# Tuning a nanobody against a DUF779 domain-containing protein

The surface this nanobody covers on its target, a DUF779 domain-containing protein, is mostly loop. One stretch offers a glutamate, a lysine and exposed backbone, while another presents an alanine and a phenylalanine.

Target sequence: MKVTATESCKALIDLLKSKHGELMFHQSGGCCDGSSPMCYPLGEFKVGGQDVLIGELVGCPFYMGKAQYKLWQHTDLTIDVVDGRGASFSLEIPEGKRFIVRSEICTI

Starting nanobody: EVQLVESGGGLVQPGGSLRLSCAASGFTLDTNHDIGWVRRAPGKGEELVARLSLRLGKTYYADSVKGRFTISADISKNTAYLQMNSLRVEDTAVYYCARRNVSYPPPDSNYIWGQGTLVTVSS

Predicted structure:
């Protein structure tokens, strides 16, 4: 399993780093059910034994829960950005943006 | 039963102040939680107004309220607050308190929402 970012995603991450410092990501749900990765200041999400580090985006660690990892471990994930609003506490939401997951499993 | 109950809304003149309260029940606010306030104005979508990381002690504010609103929590009272100063007509909205779980297990329903409290800023 690899996690990568599009160029627009990298640009947004750089902006958020300039505003908030070091960041971290946690994918709380499945990509096929419309769940998005959540962006936190580094250390805000308490990483424990049930979380798996699956990679980095622009030097920011990207975590996933073990249950979701078991379902997706054979899939590569591409993190992209779209315009959007919402009630989420994710750091990109005040910028009028939303991180999304793209994968081959969810496109079929 | 896990609940958040907002209070403190009402009618206020422009330039006035209100303090909203968010009482938690059925769980204890702790460092496994973020707490925040979201508002919905008539004819508009949701806007995250303020967020407090209980783990880091960090606060975040929408640009539209920065310098005027202050989020806080009193763990001994299991309650979060939103102090709203220098209120403007555009602050008129239903304000919802929300809690996010920031540790394992991160279930599909990481967020718990209150019922909302109405703030009307009007002459």
């Amino acid at each position: 399993m690899k996690v990568t970012a599009t160029e627009s995603c990298k640009a947004l991450i750089d902006l958020l780093k300039s505003k908030h410092g070091e960041l971290m990501f946690h994918q709380s749900g499945g990509c096929c059910d419309g769940s998005s990765p959540m962006c936190y200041p580094l250390g805000e999400f308490k990483v424990g034994g049930q979380d798996v580090l699956i990679g980095e985006l622009v030097g920011c660690p990207f975590y996933m829960g073990k249950a979701q990892y078991k379902l997706w471990q054979h899939t590569d994930l591409t993190i992209d950005v779209v315009d959007g609003r919402g009630a989420s506490f994710s750091l990109e939401i005040p910028e009028g943006k939303r991180f999304i997951v793209r994968s081959e499993i969810c496109t079929i | 039963e896990v609940q958040l109950v907002e209070s403190g809304g009402g009618l206020v003149q422009p330039g006035g102040s209100l303090r909203l309260s968010c009482a938690a029940s059925g769980f204890t606010l702790d460092t496994n939680h973020d707490i925040g306030w979201v508002r919905r104005a008539p004819g508009k979508g949701e806007e995250l107004v303020a967020r407090l990381s209980l783990r880091l002690g960090k606060t975040y504010y929408a640009d539209s309220v920065k310098g005027r609103f202050t989020i806080s929590a009193d763990i001994s009272k299991n309650t979060a607050y939103l102090q709203m100063n220098s209120l403007r007509v555009e602050d008129t909205a239903v304000y919802y308190c929300a809690r996010r779980n920031v540790s394992y297990p991160p279930p599909d329903s990481n967020y718990i929402w209150g019922q909302g409290t109405l703030v009307t800023v009007s002459s």

Numbering runs sequentially along each chain and follows no antibody scheme. All structures and binding outcomes here are computed predictions, with no experiments behind them.

At the start, binder D34, R51 and R100 each touch both target E44 and target F89, while CDR3 runs alongside target K46. Each design is built from the working design, meaning the best so far, and compared with it.

## CDR2 and CDR3 along the target loops

As long as R to W at position 100 and N to H at position 110 are included, the binder is predicted to fall far behind the starting design, with no reliable binding pose. Binder R100 originally forms a salt bridge with target E44 and rests against target Y40 and F89, whereas binder N110 has no lasting contact. Trading a flexible cation for a bulky ring is the likelier problem, but the mutations are not separated.

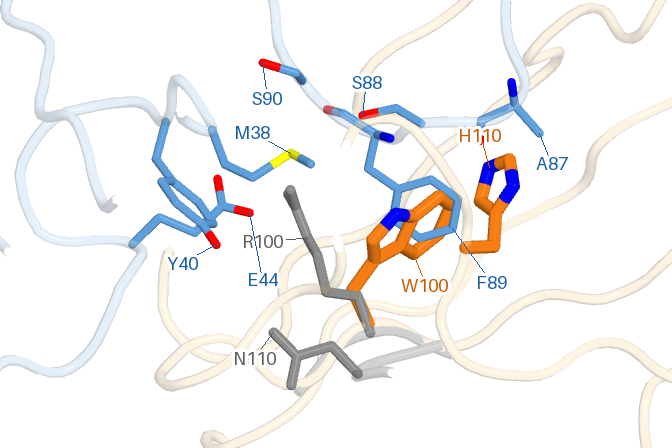
R to W at position 100 and N to H at position 110, overlaid on the earlier pose near target Y40, E44 and F89, with old side chains gray, new ones orange and target residues blue. These views use one predicted model apiece and draw its polar contacts as dashes; the text follows the consensus of the predictions, so the two can differ.

Upon mutating L to G at position 56, the complex is predicted to form far less readily, and no convincing pose emerges. This CDR2 leucine lies against target G43 and E44. Glycine removes that packing surface and may also loosen the loop.

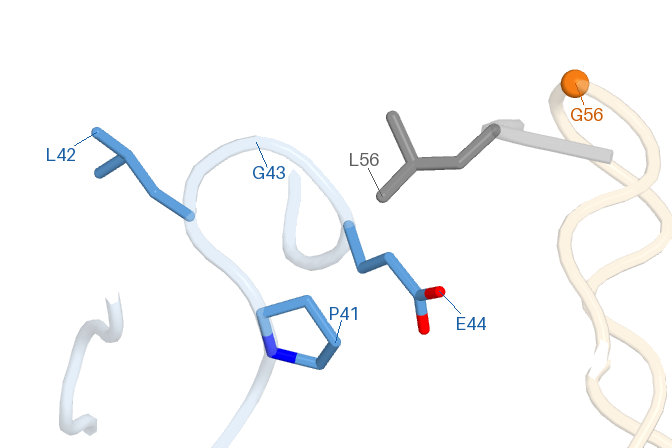
L to G at position 56, beside target P41, L42, G43 and E44.

For the binder carrying S to R at position 103, predicted association is disfavored relative to the working design. The CDR3 serine sits against target K46, so arginine plausibly brings like charges together. The variant's placement is too uncertain to confirm that.

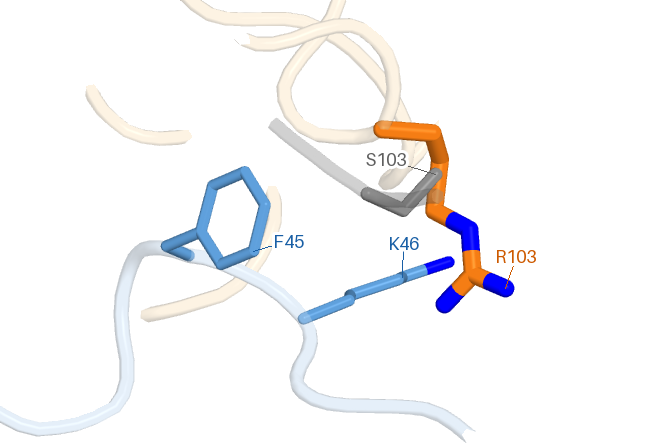
S to R at position 103, beside target F45 and K46.

The predicted change in binding for Y to L at position 111 is essentially none. Leucine keeps this CDR3 position against target F89 but cannot make tyrosine's hydrogen bond to its backbone. Binder R51 also loses its bond to that backbone, and binder E46 leaves target A87. Packing appears to be enough here, but without a gain the tyrosine stays.

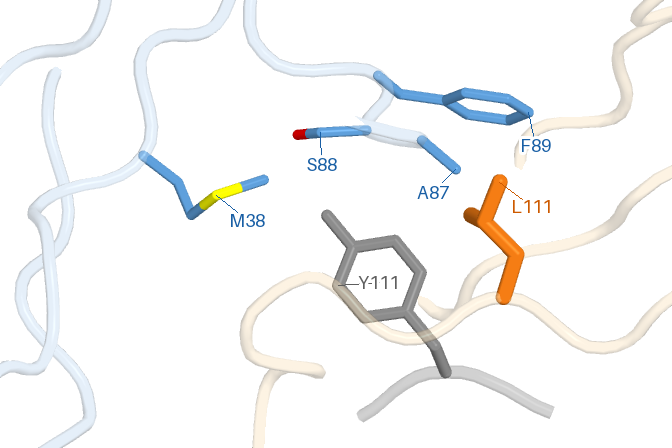
Y to L at position 111, near target M38, A87, S88 and F89.

The variant with S to Y at position 103 seems, in the prediction, to bind more strongly, and it becomes the working design. The ring only grazes target F45 and K46, so the benefit may be indirect. Binder N32 gains a hydrogen bond to target K46, binder S53 gains one to target E44, and binder Y104 reaches target G65.

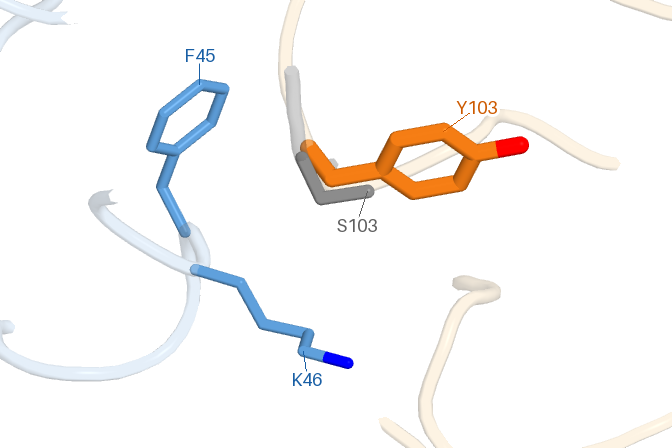
S to Y at position 103, beside target F45 and K46.

With L to R at position 56 included, the binder is expected to underperform the working design by a wide margin, and it finds no dependable pose. Arginine might look like a partner for target E44, but it fares as poorly as glycine. That suggests the site needs leucine's compact, nonpolar packing.

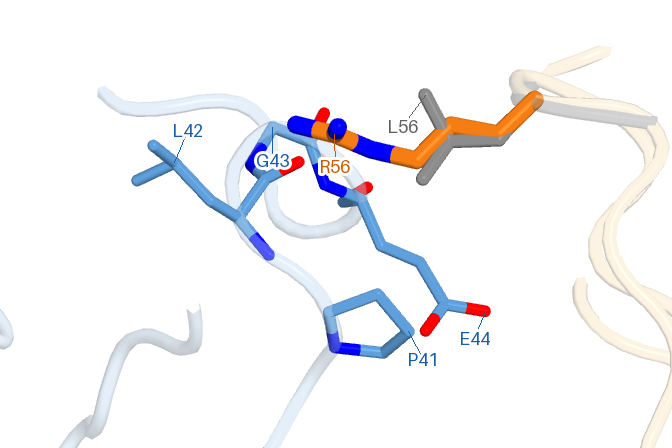
L to R at position 56, overlaid on the earlier pose near target P41, G43 and E44.

Upon mutating V to T at position 102, the modelled complex forms more readily, and the mutation is carried forward. This CDR3 position keeps its backbone hydrogen bond with target K46 and now packs against target F45. Threonine retains valine's branched shape while adding a hydroxyl, which may suit this polar loop.

The neighbors adjust too. Binder R100 gains a hydrogen bond to target Y40, binder Y104 meets target F45, and binder R55 trades a backbone partner, target G43, for target E44. The bond from binder N32 to target K46 is lost.

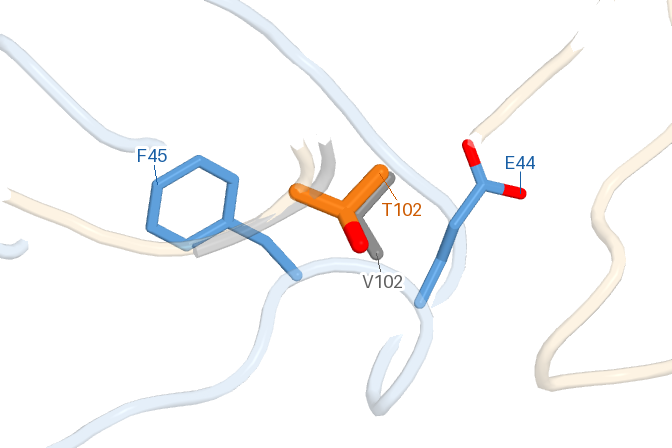
V to T at position 102, beside target E44 and F45.

## The patch around target E44 and F89

For the binder carrying R to Y at position 51, predicted association is strongly disfavored, with no trustworthy pose. The CDR2 arginine makes a salt bridge with target E44, lies against target F89 and hydrogen-bonds to its backbone. Removing the positive charge probably leaves binder D34 and target E44 repelling each other with less compensation.

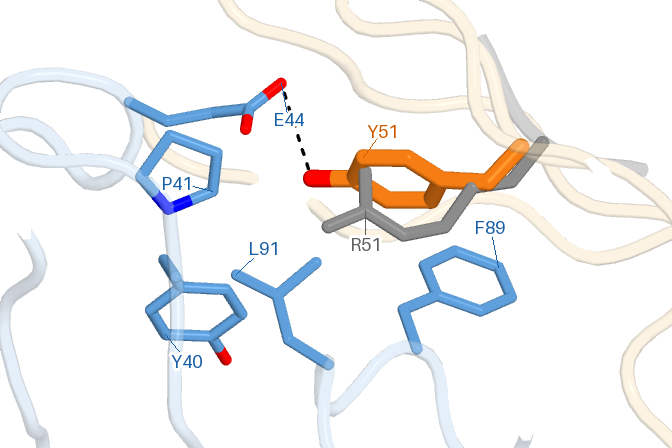
R to Y at position 51, near target Y40, E44, F89 and L91.

The computed change in binding for S to D at position 53 plus Y to P at position 103 is a large decrease, and the pose becomes unreliable. Binder S53 hydrogen-bonds to target E44, so aspartate would put acid against acid. Binder Y103 only brushes the target, but proline could distort CDR3 beside its backbone bond to target K46. Either or both may be responsible.

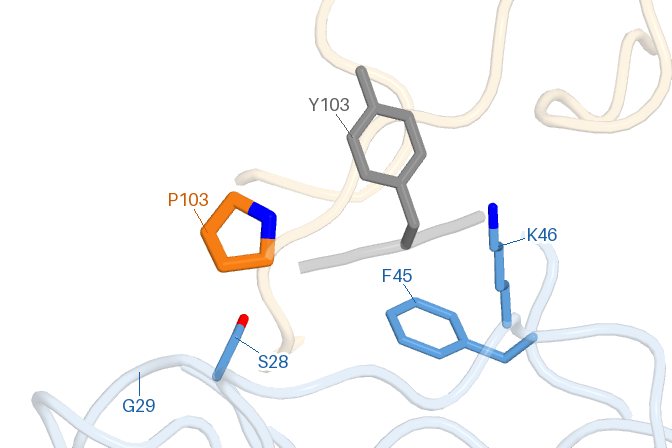
Y to P at position 103, overlaid on the earlier pose near target S28, F45 and K46.

The variant combining D to L at position 34 with R to Y at position 51 is predicted to bind far more strongly, and both mutations enter the working design. In CDR1, leucine removes the negative charge beside target E44 and packs against target Y40, E44 and F89. Binder Y51 gives up arginine's salt bridge and hydrogen bond but still rests on target F89. In the framework, binder E47 gains a salt bridge with target R85, although binder K44 also approaches that positive charge.

The same tyrosine is very damaging with aspartate at position 34, so its value depends on its neighbor. My reading is that once the acid is gone, arginine is no longer needed to offset it, and a hydrophobic surface fits target F89 better.

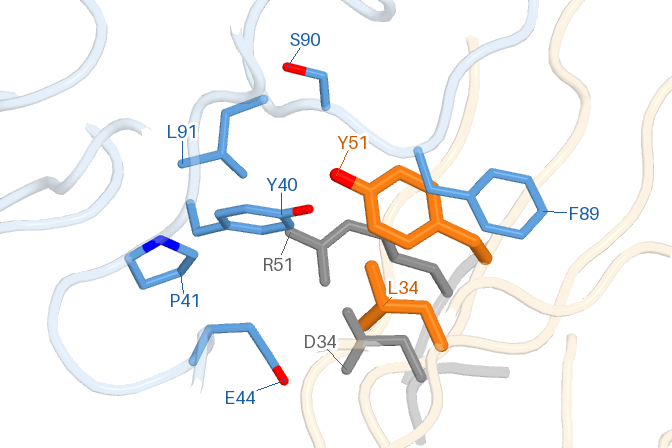
D to L at position 34 and R to Y at position 51, near target Y40, E44 and F89.

With K to L at position 58 included, the binder is predicted to track the working design closely, so the lysine stays. This CDR2 residue only skims target H20, and leucine makes no persistent contact, as you might expect of a peripheral position.

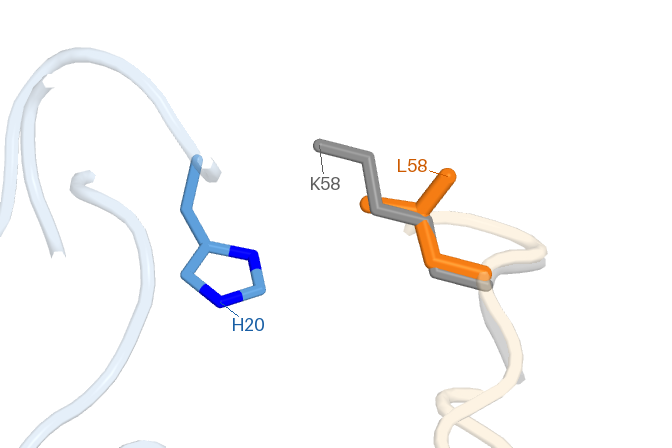
K to L at position 58, beside target H20.

Upon mutating A to G at position 98, the complex is expected to form about as readily, and alanine is retained. Losing the methyl group at the base of CDR3 leaves only a glancing contact with target F89, and binder L48 slips off target A87. Binder W113 now meets target F89, which may compensate.

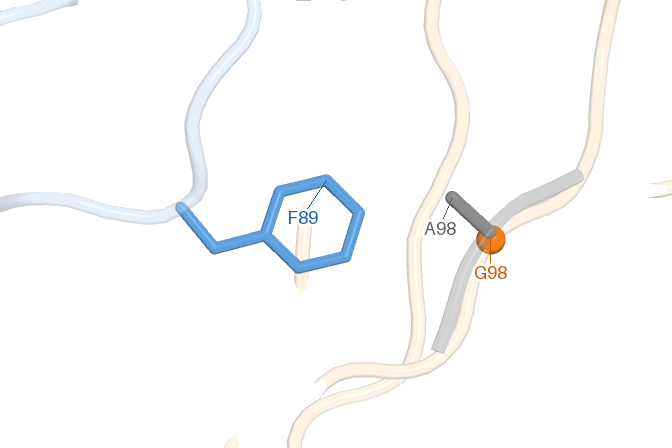
A to G at position 98, beside target F89.

For the binder carrying Y to L at position 51, modelled association is less favorable than for the working design. Leucine still touches target F89, but binder V38 leaves target A87 and binder L48 loses a backbone hydrogen bond with target G86. New contacts elsewhere, such as binder W113 on target A87, apparently do not make up for this. The broader aromatic ring may seat this target loop better against the framework.

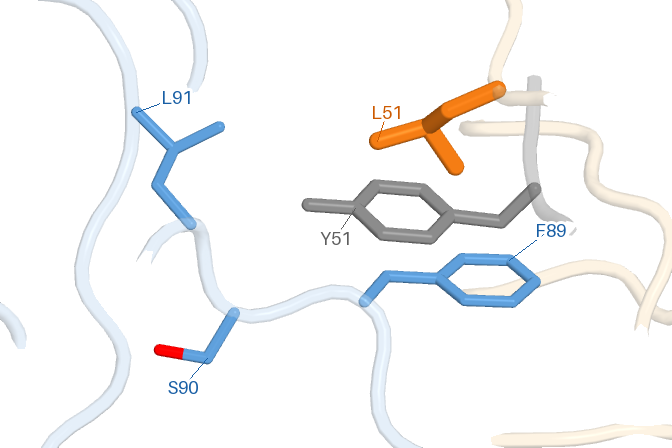
Y to L at position 51, near target F89, S90 and L91.

## CDR3 against the target's strands, and its CDR2 neighbors

The predicted effect of L to E at position 56 with R to I at position 100 is a large drop in binding, leaving no credible pose. In the working design, binder L56 packs against target P41 and E44, while binder R100 lies along target M38 and hydrogen-bonds to target Y40. Glutamate probably repels target E44, and isoleucine lacks arginine's reach and polar tip. This design cannot tell us which matters more.

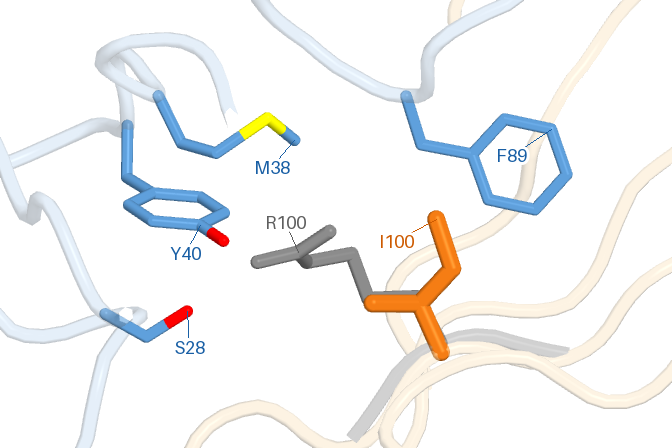
R to I at position 100, overlaid on the earlier pose near target S28, M38, Y40 and F89.

The variant with T to Y at position 102 and Y to T at position 104 seems, as modelled, to bind less strongly. Binder Y102 reaches target Y40 and hydrogen-bonds to target E44, but the backbone bond with target K46 disappears. Binder L34 loses its packing on target Y40 and E44, and binder R55 its salt bridge to target E44, perhaps through crowding.

Meanwhile, binder T104 holds no stable contact where tyrosine spans target H26, S28, F45, Q50 and G65. Both positions give something up, so neither takes the blame alone.

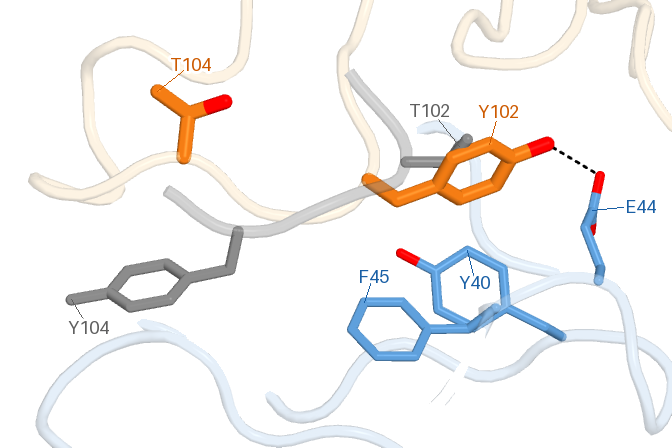
T to Y at position 102 and Y to T at position 104, with the old binder overlaid on the new pose near target Y40, E44 and F45.

As long as Y to R at position 51 and Y to F at position 104 are included, the binder is predicted to underperform the working design. Phenylalanine touches the same target residues as tyrosine. Arginine recovers its salt bridge to target E44 and its bond to the target F89 backbone, but binder E47 stops packing against target R85 and binder L48 loses its bond with target G86. That last loss also accompanies leucine at position 51, which points to this position without proving it.

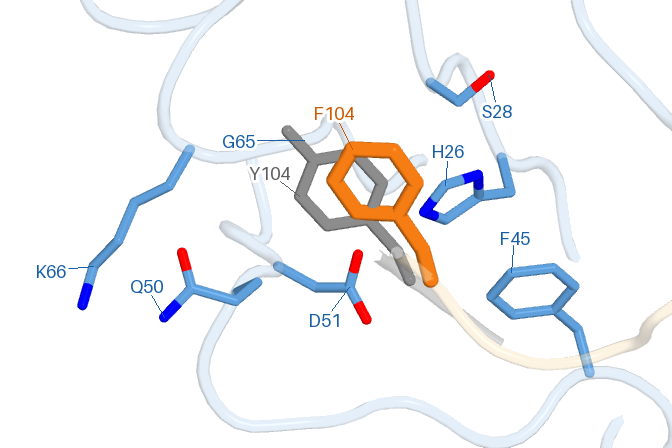
Y to F at position 104, among target H26, S28, F45, Q50 and G65.

Upon mutating R to K at position 100 and Y to L at position 104, the complex is predicted to form about as readily, and the working design stands. Lysine keeps the packing against target M38 without the hydrogen bond to target Y40, and leucine touches only target Q50. The contacts do not explain why these losses cost so little.

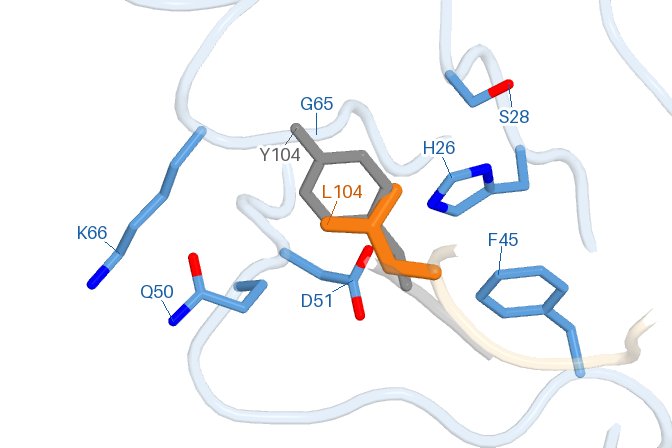
Y to L at position 104, among target H26, S28, F45, Q50 and G65.

## The whole interface

The best design overall carries D to L at position 34, R to Y at position 51, V to T at position 102 and S to Y at position 103. It is predicted to bind far better than the start, with a confidently modelled interface.

Final nanobody: EVQLVESGGGLVQPGGSLRLSCAASGFTLDTNHLIGWVRRAPGKGEELVAYLSLRLGKTYYADSVKGRFTISADISKNTAYLQMNSLRVEDTAVYYCARRNTYYPPPDSNYIWGQGTLVTVSS

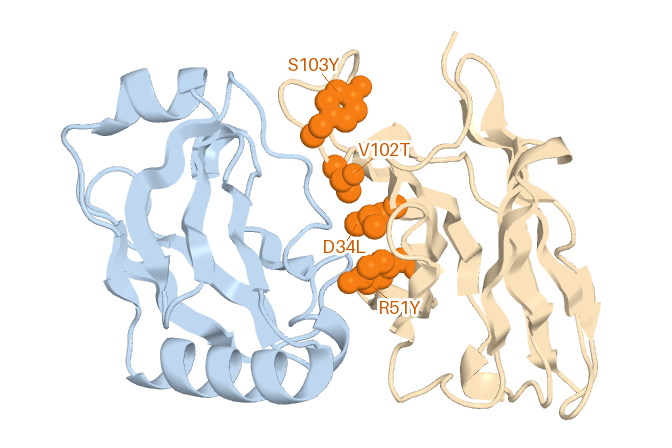
The final complex, with the target pale blue, the binder pale orange and side chains that differ from the start as orange spheres.

The predictions favor a hydrophobic seat for target F89, built from binder L34 and an aromatic Y51 together, with support from binder L48, A98 and Y111. The framework extends this surface through binder E47's salt bridge with target R85 and binder L48's backbone bond with target G86.

Around target E44, they favor hydrogen-bond donors at binder S53 and R55, and leucine at position 56. In CDR3, they prefer a small threonine at 102 that preserves the backbone bond to target K46, followed by tyrosine at 103. A long, positive side chain at 100 and a sizeable hydrophobic one at 104 appear suitable, while binder positions 58, 98 and 111 tolerate the substitutions tried.

On the same predicted evidence, avoid acids facing target E44, glycine or arginine at position 56, and arginine at position 103 beside target K46. Also avoid replacing binder R51 with tyrosine while binder D34 is still in place.